# How Should a Nanobody Meet the Helix and Strands of a GYD Family Protein?

## The problem this surface poses

The target is a bacterial GYD family protein, and the binder is a nanobody. Structures and binding effects alike come from computation here; nobody has measured them.

Target: MAVYFITETNTREAMLTVKEAPARSGGVPDLARKHGLEILEWFFTTGEFDFIMKVESPDEESVAVFAMALRRSGNVTVSVLKAYEPSAWAELVGRL

Starting binder: EVQLVESGGGLVQAGGSLRLSCVASGIIVEKQLLAWYRQPPGNERDWVATIVRERTKYADSVKGRFTVSRDNAKNTLYLQMNSLEPEDTATYYCWDWFWSIWGQGTLVTVSS

Backbone model:
């Protein structure tokens, strides 16, 4: 399991999925669980994006599919950041 | 802790007005995509209006009569309903896109 940060900003077309709401089986946290992710924390932000989630994922592909699913909704733009603890980052540096 | 609570429904004569409120907890009305739906007796929930940031969109059946607004300080979403018709009779719900949660609804009855 690795930690990722996912940023979200509402799109200018964020009106697009309203008709599907009665048929929608769950929210963003339920979608994350469907793809094997767990949302650990979330925050509203000032600046470049509106919302950030700290998630835990078994692999990079699961995060990528989840991000694609979020983008397909048309309601948000999404960026994905893989996070490293300082010691894990130091190990990467040691490989230089 | 994430909750939406609608209020302001009631009985009103055709041509009248009502304002519905949706008080949010754990949902930030200023930031998140929110919508109003209504469920006429014996029917499916129909979309009424959506708001995100400064942008709003309305169903054709309510355009010009209904206005969505919000009070960010009170974390509250509003639906102003004017020129009400018997066909507007329904339980009105607010909904949040991120969590996909509904309030309990507030009943509006429009009599002729």
């Amino acid at each position: 399991m690795a930690v990722y940060f996912i940023t979200e900003t509402n799109t200018r077309e964020a009106m697009l999925t309203v008709k599907e709401a009665p048929a929608r089986s769950g929210g963003v946290p339920d979608l994350a669980r469907k793809h094997g992710l767990e949302i650990l924390e979330w925050f509203f932000t000032t600046g470049e994006f509106d919302f950030i989630m700290k998630v835990e994922s078994p692999d990079e592909e699961s995060v990528a599919v989840f991000a694609m699913a979020l983008r397909r909704s048309g309601n948000v733009t999404v960026s994905v950041l893989k996070a490293y603890e300082p010691s894990a980052w130091a190990e990467l540096v040691g490989r230089l | 802790e994430v909750q939406l609570v609608e209020s302001g429904g009631g009985l009103v004569q055709a041509g009248g007005s009502l304002r519905l409120s949706c008080v949010a907890s754990g949902i930030i009305v200023e930031k998140q995509l929110l919508a109003w739906y209504r469920q006429p007796p014996g029917n499916e929930r129909d979309w009424v209006a959506t708001i995100v940031r400064e942008r709003t969109k309305y169903a054709d059946s309510v355009k010009g009569r209904f206005t969505v607004s919000r009070d960010n300080a009170k974390n509250t979403l509003y639906l102003q309903m004017n020129s009400l018709e018997p066909e507007d009779t329904a339980t009105y719900y607010c909904w949040d896109w991120f969590w996909s949660i509904w309030g309990q609804g507030t009943l509006v009855t429009v009599s002729s």

Numbering simply runs along each chain as shown, not by an antibody scheme.

What must a binder solve here? One target helix offers a greasy stripe, Ala14, Met15, Val18 and Ala21, with the charged Arg12 and Lys19 close by. Strands and loops add oily Val28, Pro29, Trp42 and Phe44, but also acidic Asp50 and polar Asn10. A binder must cover the oil without burying charge unpaired. In the starting design, CDR1 and CDR2 reach Phe44, Asp50 and the helix, while CDR3 lies along Val28 and Pro29.

## CDR3, with CDR1 and CDR2 alongside

What if four positions change at once: valine in place of Leu33 in CDR1, methionine in place of Ile51 and serine in place of Thr56 in CDR2, and phenylalanine in place of Trp95 in CDR3?

Prediction: affinity decreases sharply, and the working design stays as it was. Leu33 had packed on the target's Ala14 and Asn75, and Trp95 on Ala21; Ile51 and Thr56 had no steady contact. The variant finds no reliable placement on the target. Smaller side chains at 33 and 95 may cover less of the helix, but that is an inference, and the changes cannot be separated.

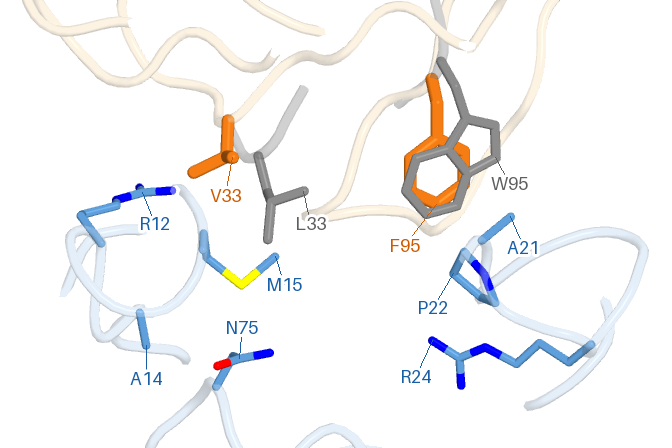
Valine in place of Leu33 and phenylalanine in place of Trp95, with old side chains gray, new ones orange and target residues, including Ala14 and Ala21, blue. Each close-up shows one of several predicted models, with close polar atoms joined by dashes; the text goes by what most predictions agree on, which may be fewer bonds.

What about valine in place of Ile28 in CDR1, tryptophan in place of Arg55 in CDR2, and, in CDR3, arginine in place of Trp97 and phenylalanine in place of Trp99?

Prediction: this variant outperforms its parent in silico, and all four changes are carried forward. Arg55 had touched only the target's Arg12; Trp55 spreads over Thr11, Arg12 and Met15. Trp97 had leaned on Arg24, Val28, Asn75 and Val76, whereas Arg97 hydrogen-bonds to Asn10 and to the backbone of Gly74. Val28 keeps Phe44, and Phe99 keeps Pro29 and Trp42. One likely reason is that position 55 no longer sets one positive charge against another, though the credit belongs to the group.

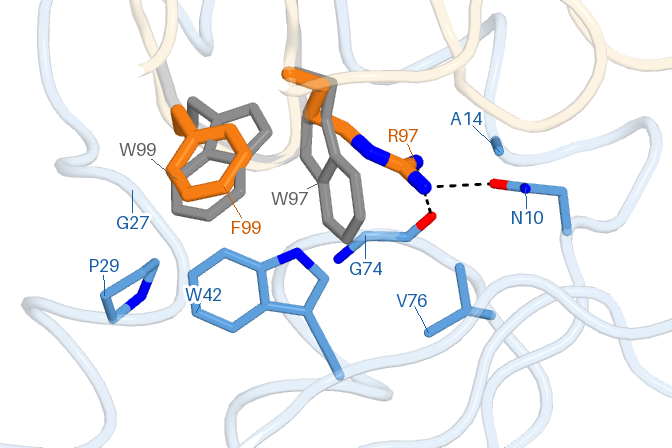
Arginine in place of Trp97 and phenylalanine in place of Trp99, near target residues Asn10, Pro29, Trp42 and Gly74.

Would the working design accept leucine in place of Ile27 and isoleucine in place of Val28 in CDR1, valine in place of Trp55 in CDR2, and glutamate in place of Arg97 in CDR3?

Prediction: binding is far weaker, so none of these is kept. Glu97 does gain a salt bridge with the target's Arg24 and a hydrogen bond to Asn75, but gives up Asn10 and Gly74. Val55 holds Met15 and loses Thr11 and Arg12, as its smaller size would suggest. Residues 27 and 28 meet Phe44 much as before. A new salt bridge evidently does not guarantee a better design.

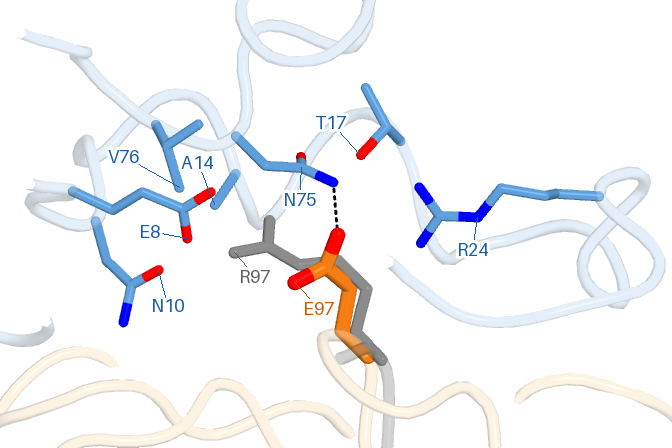
Glutamate in place of Arg97, near target residues Asn10, Arg24 and Asn75.

And tyrosine in place of Leu33 in CDR1, arginine in place of Val52 in CDR2, and leucine in place of Phe98 with tyrosine in place of Phe99 in CDR3?

Prediction: the variant underperforms by a wide margin, and the working design is unchanged. Four oily contacts were at stake: Leu33 on Ala14 and Val18, Val52 on Asn10 and Met15, Phe98 on Val28, Pro29, Phe51 and Met53, and Phe99 on Pro29 and Trp42. The model no longer places the binder dependably. Arg52 would bring charge to a spot beside Met15, a plausible but unisolated cause.

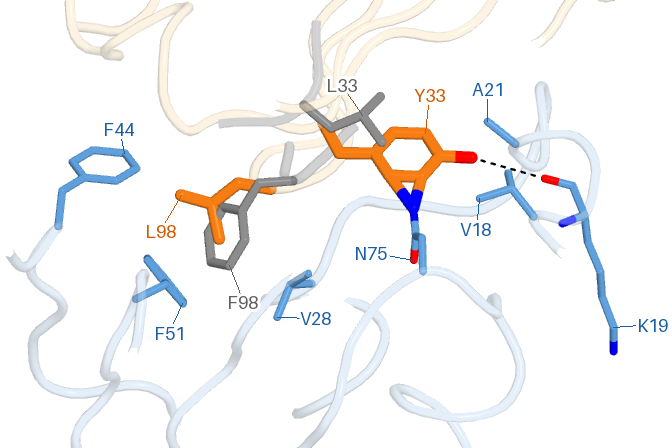
Leucine in place of Phe98 and tyrosine in place of Leu33, near target residues Val18, Val28 and Phe51.

## Position 98 and the CDR2 edge

How much does the ring at CDR3 position 98 matter? Put threonine in place of Phe98, alone.

Prediction: affinity is essentially unchanged, and Phe98 stays in the working design. Thr98 loses the target's Pro29 and Met53 but keeps Val28 and Phe51, along with the backbone-to-backbone hydrogen bond to Val28. That bond does not depend on the side chain, which may be why a much smaller residue is tolerated.

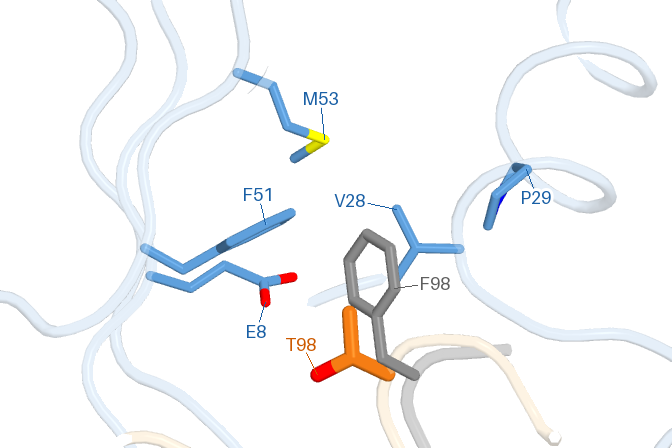
Threonine in place of Phe98, near target residues Val28, Pro29, Phe51 and Met53.

Next, can threonine in place of Val28 in CDR1, tyrosine in place of Trp55 and glutamate in place of Lys57 in CDR2, and tryptophan in place of Arg97 in CDR3 work together?

Prediction: binding is weaker, and the changes are dropped. Trp97 regains a backbone hydrogen bond to the target's Arg24 and packs on Val28, Gly74 and Val76, but the hydrogen bonds of Arg97 disappear. Tyr55 loses Thr11, while Thr28 still meets Phe44 and Glu57 still meets Met15. Losing the polar reach of Arg97 may contribute; nothing here isolates it.

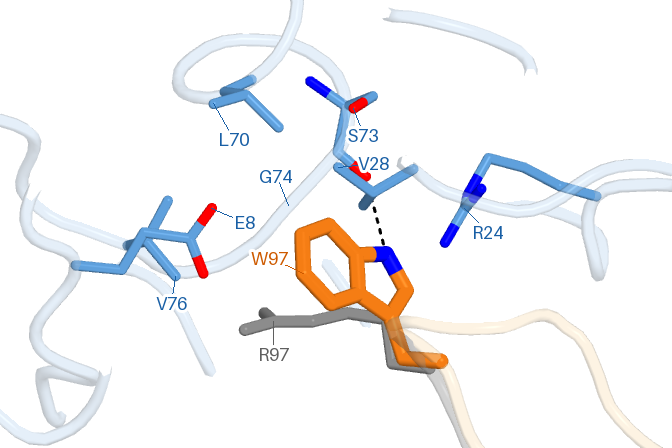
Tryptophan in place of Arg97, near target residues Arg24, Val28, Gly74 and Val76.

What do lysine in place of Arg53, arginine in place of Thr56 and glutamate in place of Lys57 do in CDR2, combined with methionine in place of Phe98 in CDR3?

Prediction: affinity increases, and all four changes join the working design. Lys53 keeps the salt bridge with the target's Asp50 and adds a hydrogen bond to the backbone of Asn10. Met98 retains Val28, Phe51 and the backbone pairing, though it gives up Pro29 and Met53. Residue 56 only grazes Met15, and Glu57 packs there as Lys57 did. The extra hydrogen bond from Lys53 is a reasonable partial explanation, not a proven one.

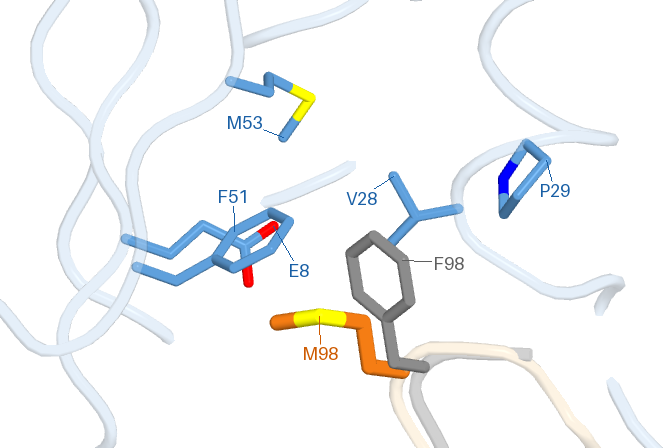
Methionine in place of Phe98, near target residues Val28, Pro29, Phe51 and Met53.

## The acidic corner and the Met15 helix

Does the kind of positive charge matter in CDR1? Try arginine in place of Lys31.

Prediction: the two come out about level, so Lys31 remains. Both residues form a salt bridge with the target's Asp50 and hydrogen-bond to the backbone of Thr45. Arg31 trades packing on Phe44 for Thr46 and a hydrogen bond to the backbone of Gly47. The shared positive charge probably accounts for the tie.

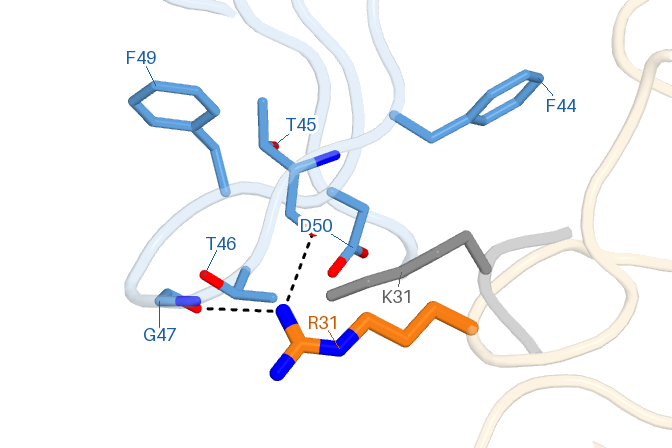
Arginine in place of Lys31, near target residues Phe44, Thr45, Gly47 and Asp50.

Could the design take leucine in place of Ile27 in CDR1, leucine in place of Arg56 and methionine in place of Glu57 in CDR2, and serine in place of Phe99 in CDR3?

Prediction: this variant is much weaker, and nothing is carried forward. Met57 actually gains contact, reaching Leu16 and Lys19 besides Met15. Ser99, however, no longer touches the target's Pro29 or Trp42, and Leu27 has only a faint hold on Phe44. Serine is small and polar, so the emptied oily site is a likely contributor.

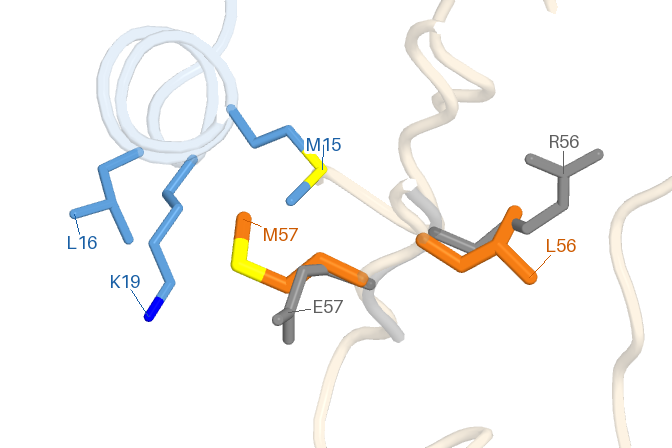
Methionine in place of Glu57 and leucine in place of Arg56, near target residues Met15, Leu16 and Lys19.

What follows from isoleucine in place of Val28 and aspartate in place of Gln32 in CDR1, with tyrosine in place of Trp55 and phenylalanine in place of Glu57 in CDR2?

Prediction: affinity decreases, and the working design stands. Phe57 picks up the target's Arg12 as well as Met15, but Tyr55 keeps only Arg12, losing Thr11 and Met15. Asp32 lets go of Phe44; a short charged side chain is a poor match for an aromatic ring, which may be part of the loss. Ile28 still packs on Phe44.

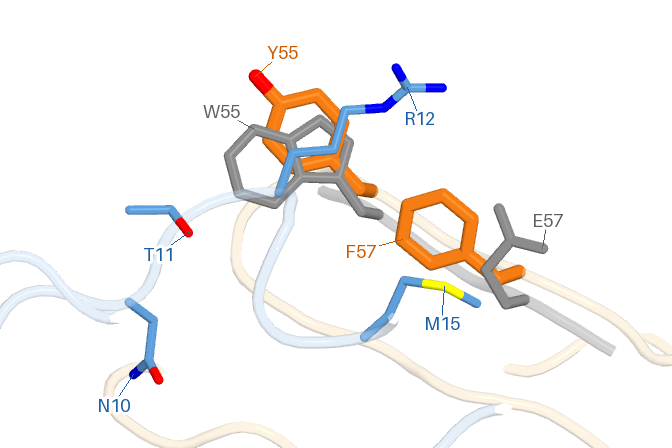
Tyrosine in place of Trp55 and phenylalanine in place of Glu57, near target residues Thr11, Arg12 and Met15.

Does CDR2 position 56 care about charge? Swap in methionine in place of Arg56.

Prediction: binding holds steady, and Arg56 is retained. Either side chain makes only glancing contact with the target's Met15, so it is unsurprising that the swap counts for little.

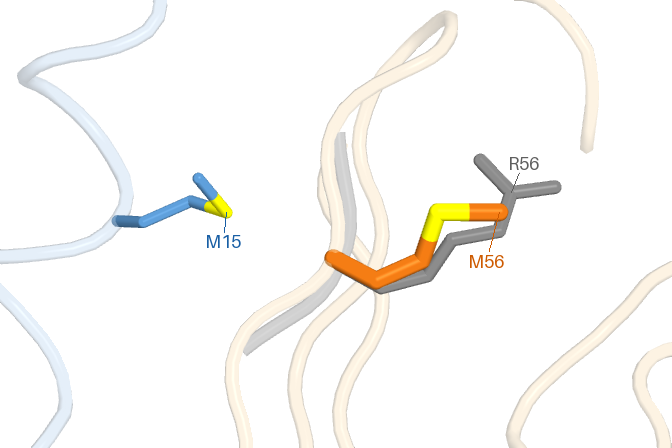
Methionine in place of Arg56, near target residue Met15.

Now glycine in place of Ile27, serine in place of Lys31 and phenylalanine in place of Leu33 in CDR1, plus methionine in place of Arg56 in CDR2: what is the combined effect?

Prediction: the variant falls far behind in silico, and the working design does not move. Ser31 still packs on the target's Phe44 but loses the salt bridge with Asp50 and the hydrogen bonds to Asn10 and Thr45. Gly27 scarcely meets Phe44, while Phe33 exchanges Met15 for Val18. Removing the charge opposite Asp50 probably hurts, though Gly27 and Phe33 may share the blame.

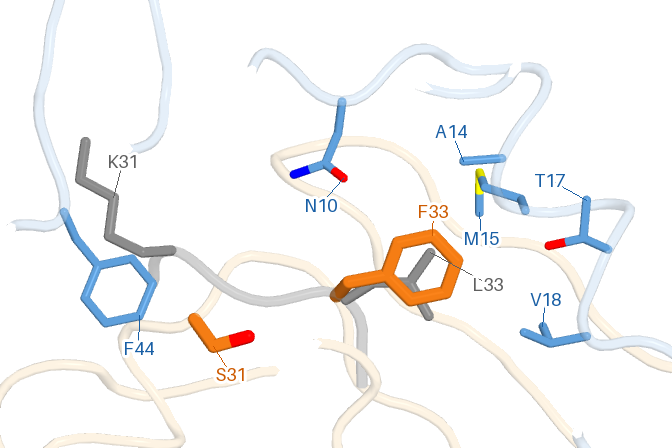
Serine in place of Lys31 and phenylalanine in place of Leu33, with the old binder laid onto the new pose, near target residues Asn10, Ala14, Val18 and Phe44.

What of tyrosine in place of Lys31 in CDR1, asparagine in place of Lys53 and glycine in place of Glu57 in CDR2, and tryptophan in place of Phe99 in CDR3?

Prediction: affinity drops heavily, and the changes are discarded. The binder has no trustworthy placement, so there are no new contacts to read. Lys31 and Lys53 had both paired with the target's Asp50, and neither replacement carries a positive charge. That is the likeliest reason, with the other two changes still in play.

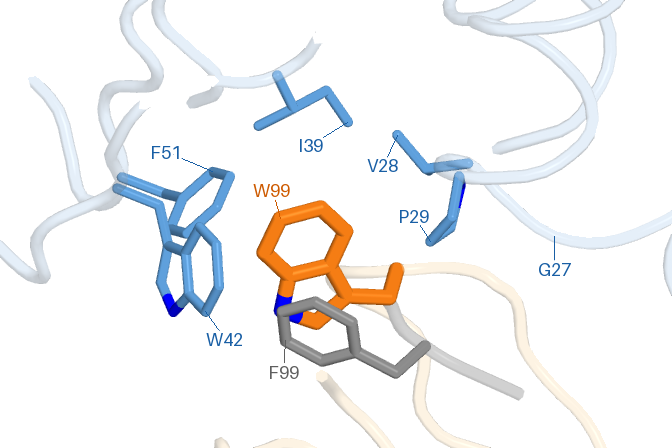
Tryptophan in place of Phe99, near target residues Pro29, Trp42 and Phe51.

## CDR2 on the helix, CDR3 on the strands

What does a single hydroxyl group weigh at CDR2 position 50? Test valine in place of Thr50.

Prediction: binding is stronger, and Val50 enters the working design. Both residues pack on the target's Met15 and Val18, so the partners are the same. Valine is similar in size but wholly nonpolar, which plausibly suits these two oily neighbors better.

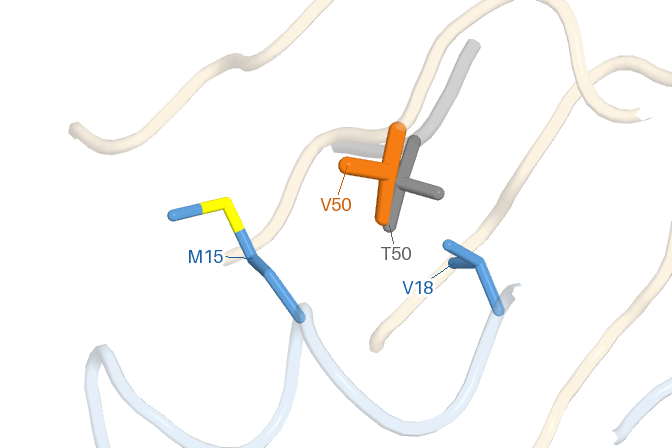
Valine in place of Thr50, near target residues Met15 and Val18.

Would an aromatic ring serve again at CDR3 position 98, this time as tyrosine in place of Met98?

Prediction: the variant underperforms, and Met98 is kept. Tyr98 holds the same target partners, Val28 and Phe51, and the same backbone pairing. Some packing elsewhere is lost, by Lys31 on Asp50, Tyr37 on Val18 and Trp95 on Ala21. The contacts at position 98 itself do not explain the result.

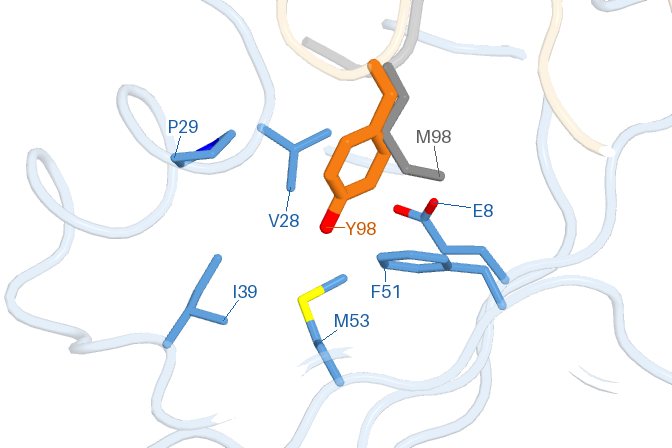
Tyrosine in place of Met98, near target residues Val28, Pro29 and Phe51.

Finally in this region, what does tyrosine in place of Phe99 do in CDR3?

Prediction: affinity decreases, so Phe99 stays. Tyr99 still packs on the target's Pro29 and Trp42, but Ile27 loses Phe44, and Lys31 loses its backbone hydrogen bond to Asn10. The added polar hydroxyl may fit this oily site less well.

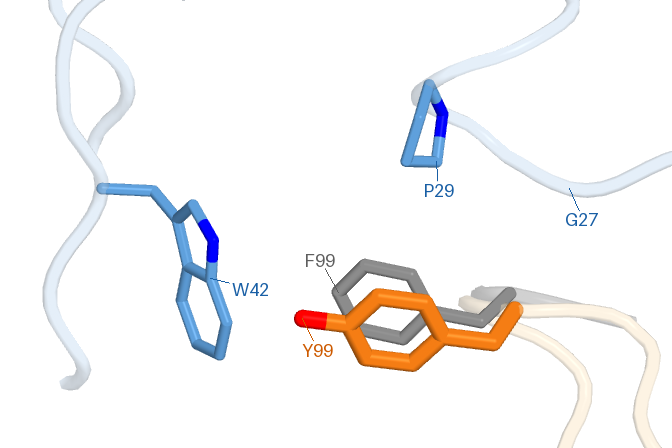
Tyrosine in place of Phe99, near target residues Pro29 and Trp42.

## The whole interface

The best design overall is the one carrying Val50, and its predicted affinity is far above that of the start.

Final binder: EVQLVESGGGLVQAGGSLRLSCVASGIVVEKQLLAWYRQPPGNERDWVAVIVKEWREYADSVKGRFTVSRDNAKNTLYLQMNSLEPEDTATYYCWDRMFSIWGQGTLVTVSS

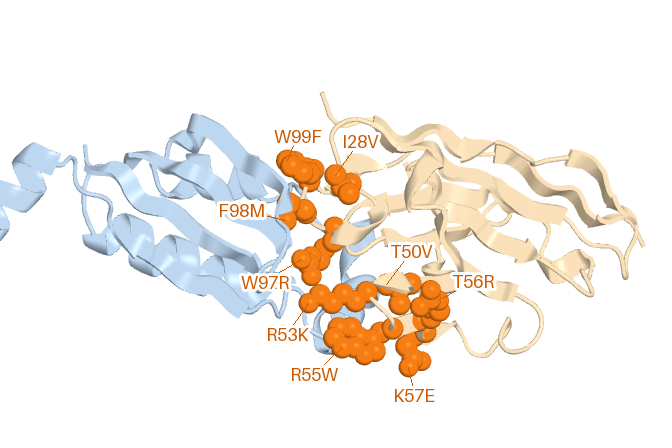
The whole final complex, target pale blue and binder pale orange, with side chains that differ from the start as orange spheres.

What, then, does this target want? The predictions favor an oily CDR2 face on the helix: Val50 on Met15 and Val18, the clearest single gain, and broad Trp55 over Thr11, Arg12 and Met15. Valine and tyrosine at 55 appear only in weaker groups, so that preference is likely rather than isolated.

Near Asp50, they favor positive charge. Lysine and arginine are interchangeable at 31, and Lys53 adds a second partner; uncharged replacements appear only in much weaker groups. Arg97 suits the polar patch of Glu8, Asn10 and Gly74, with glutamate and tryptophan less promising there, again in mixed company.

At 99, phenylalanine is the choice against Pro29 and Trp42: tyrosine alone is weaker, and serine loses the contact. Position 98 is more forgiving, since threonine matched phenylalanine, yet tyrosine is weaker than methionine. Leu33 is best left alone, as every group that altered it fell far behind. Position 56 matters little between arginine and methionine. Above all, the predictions advise against spending polar or charged groups on oily sites, and against counting a new contact as a gain before weighing what it replaces.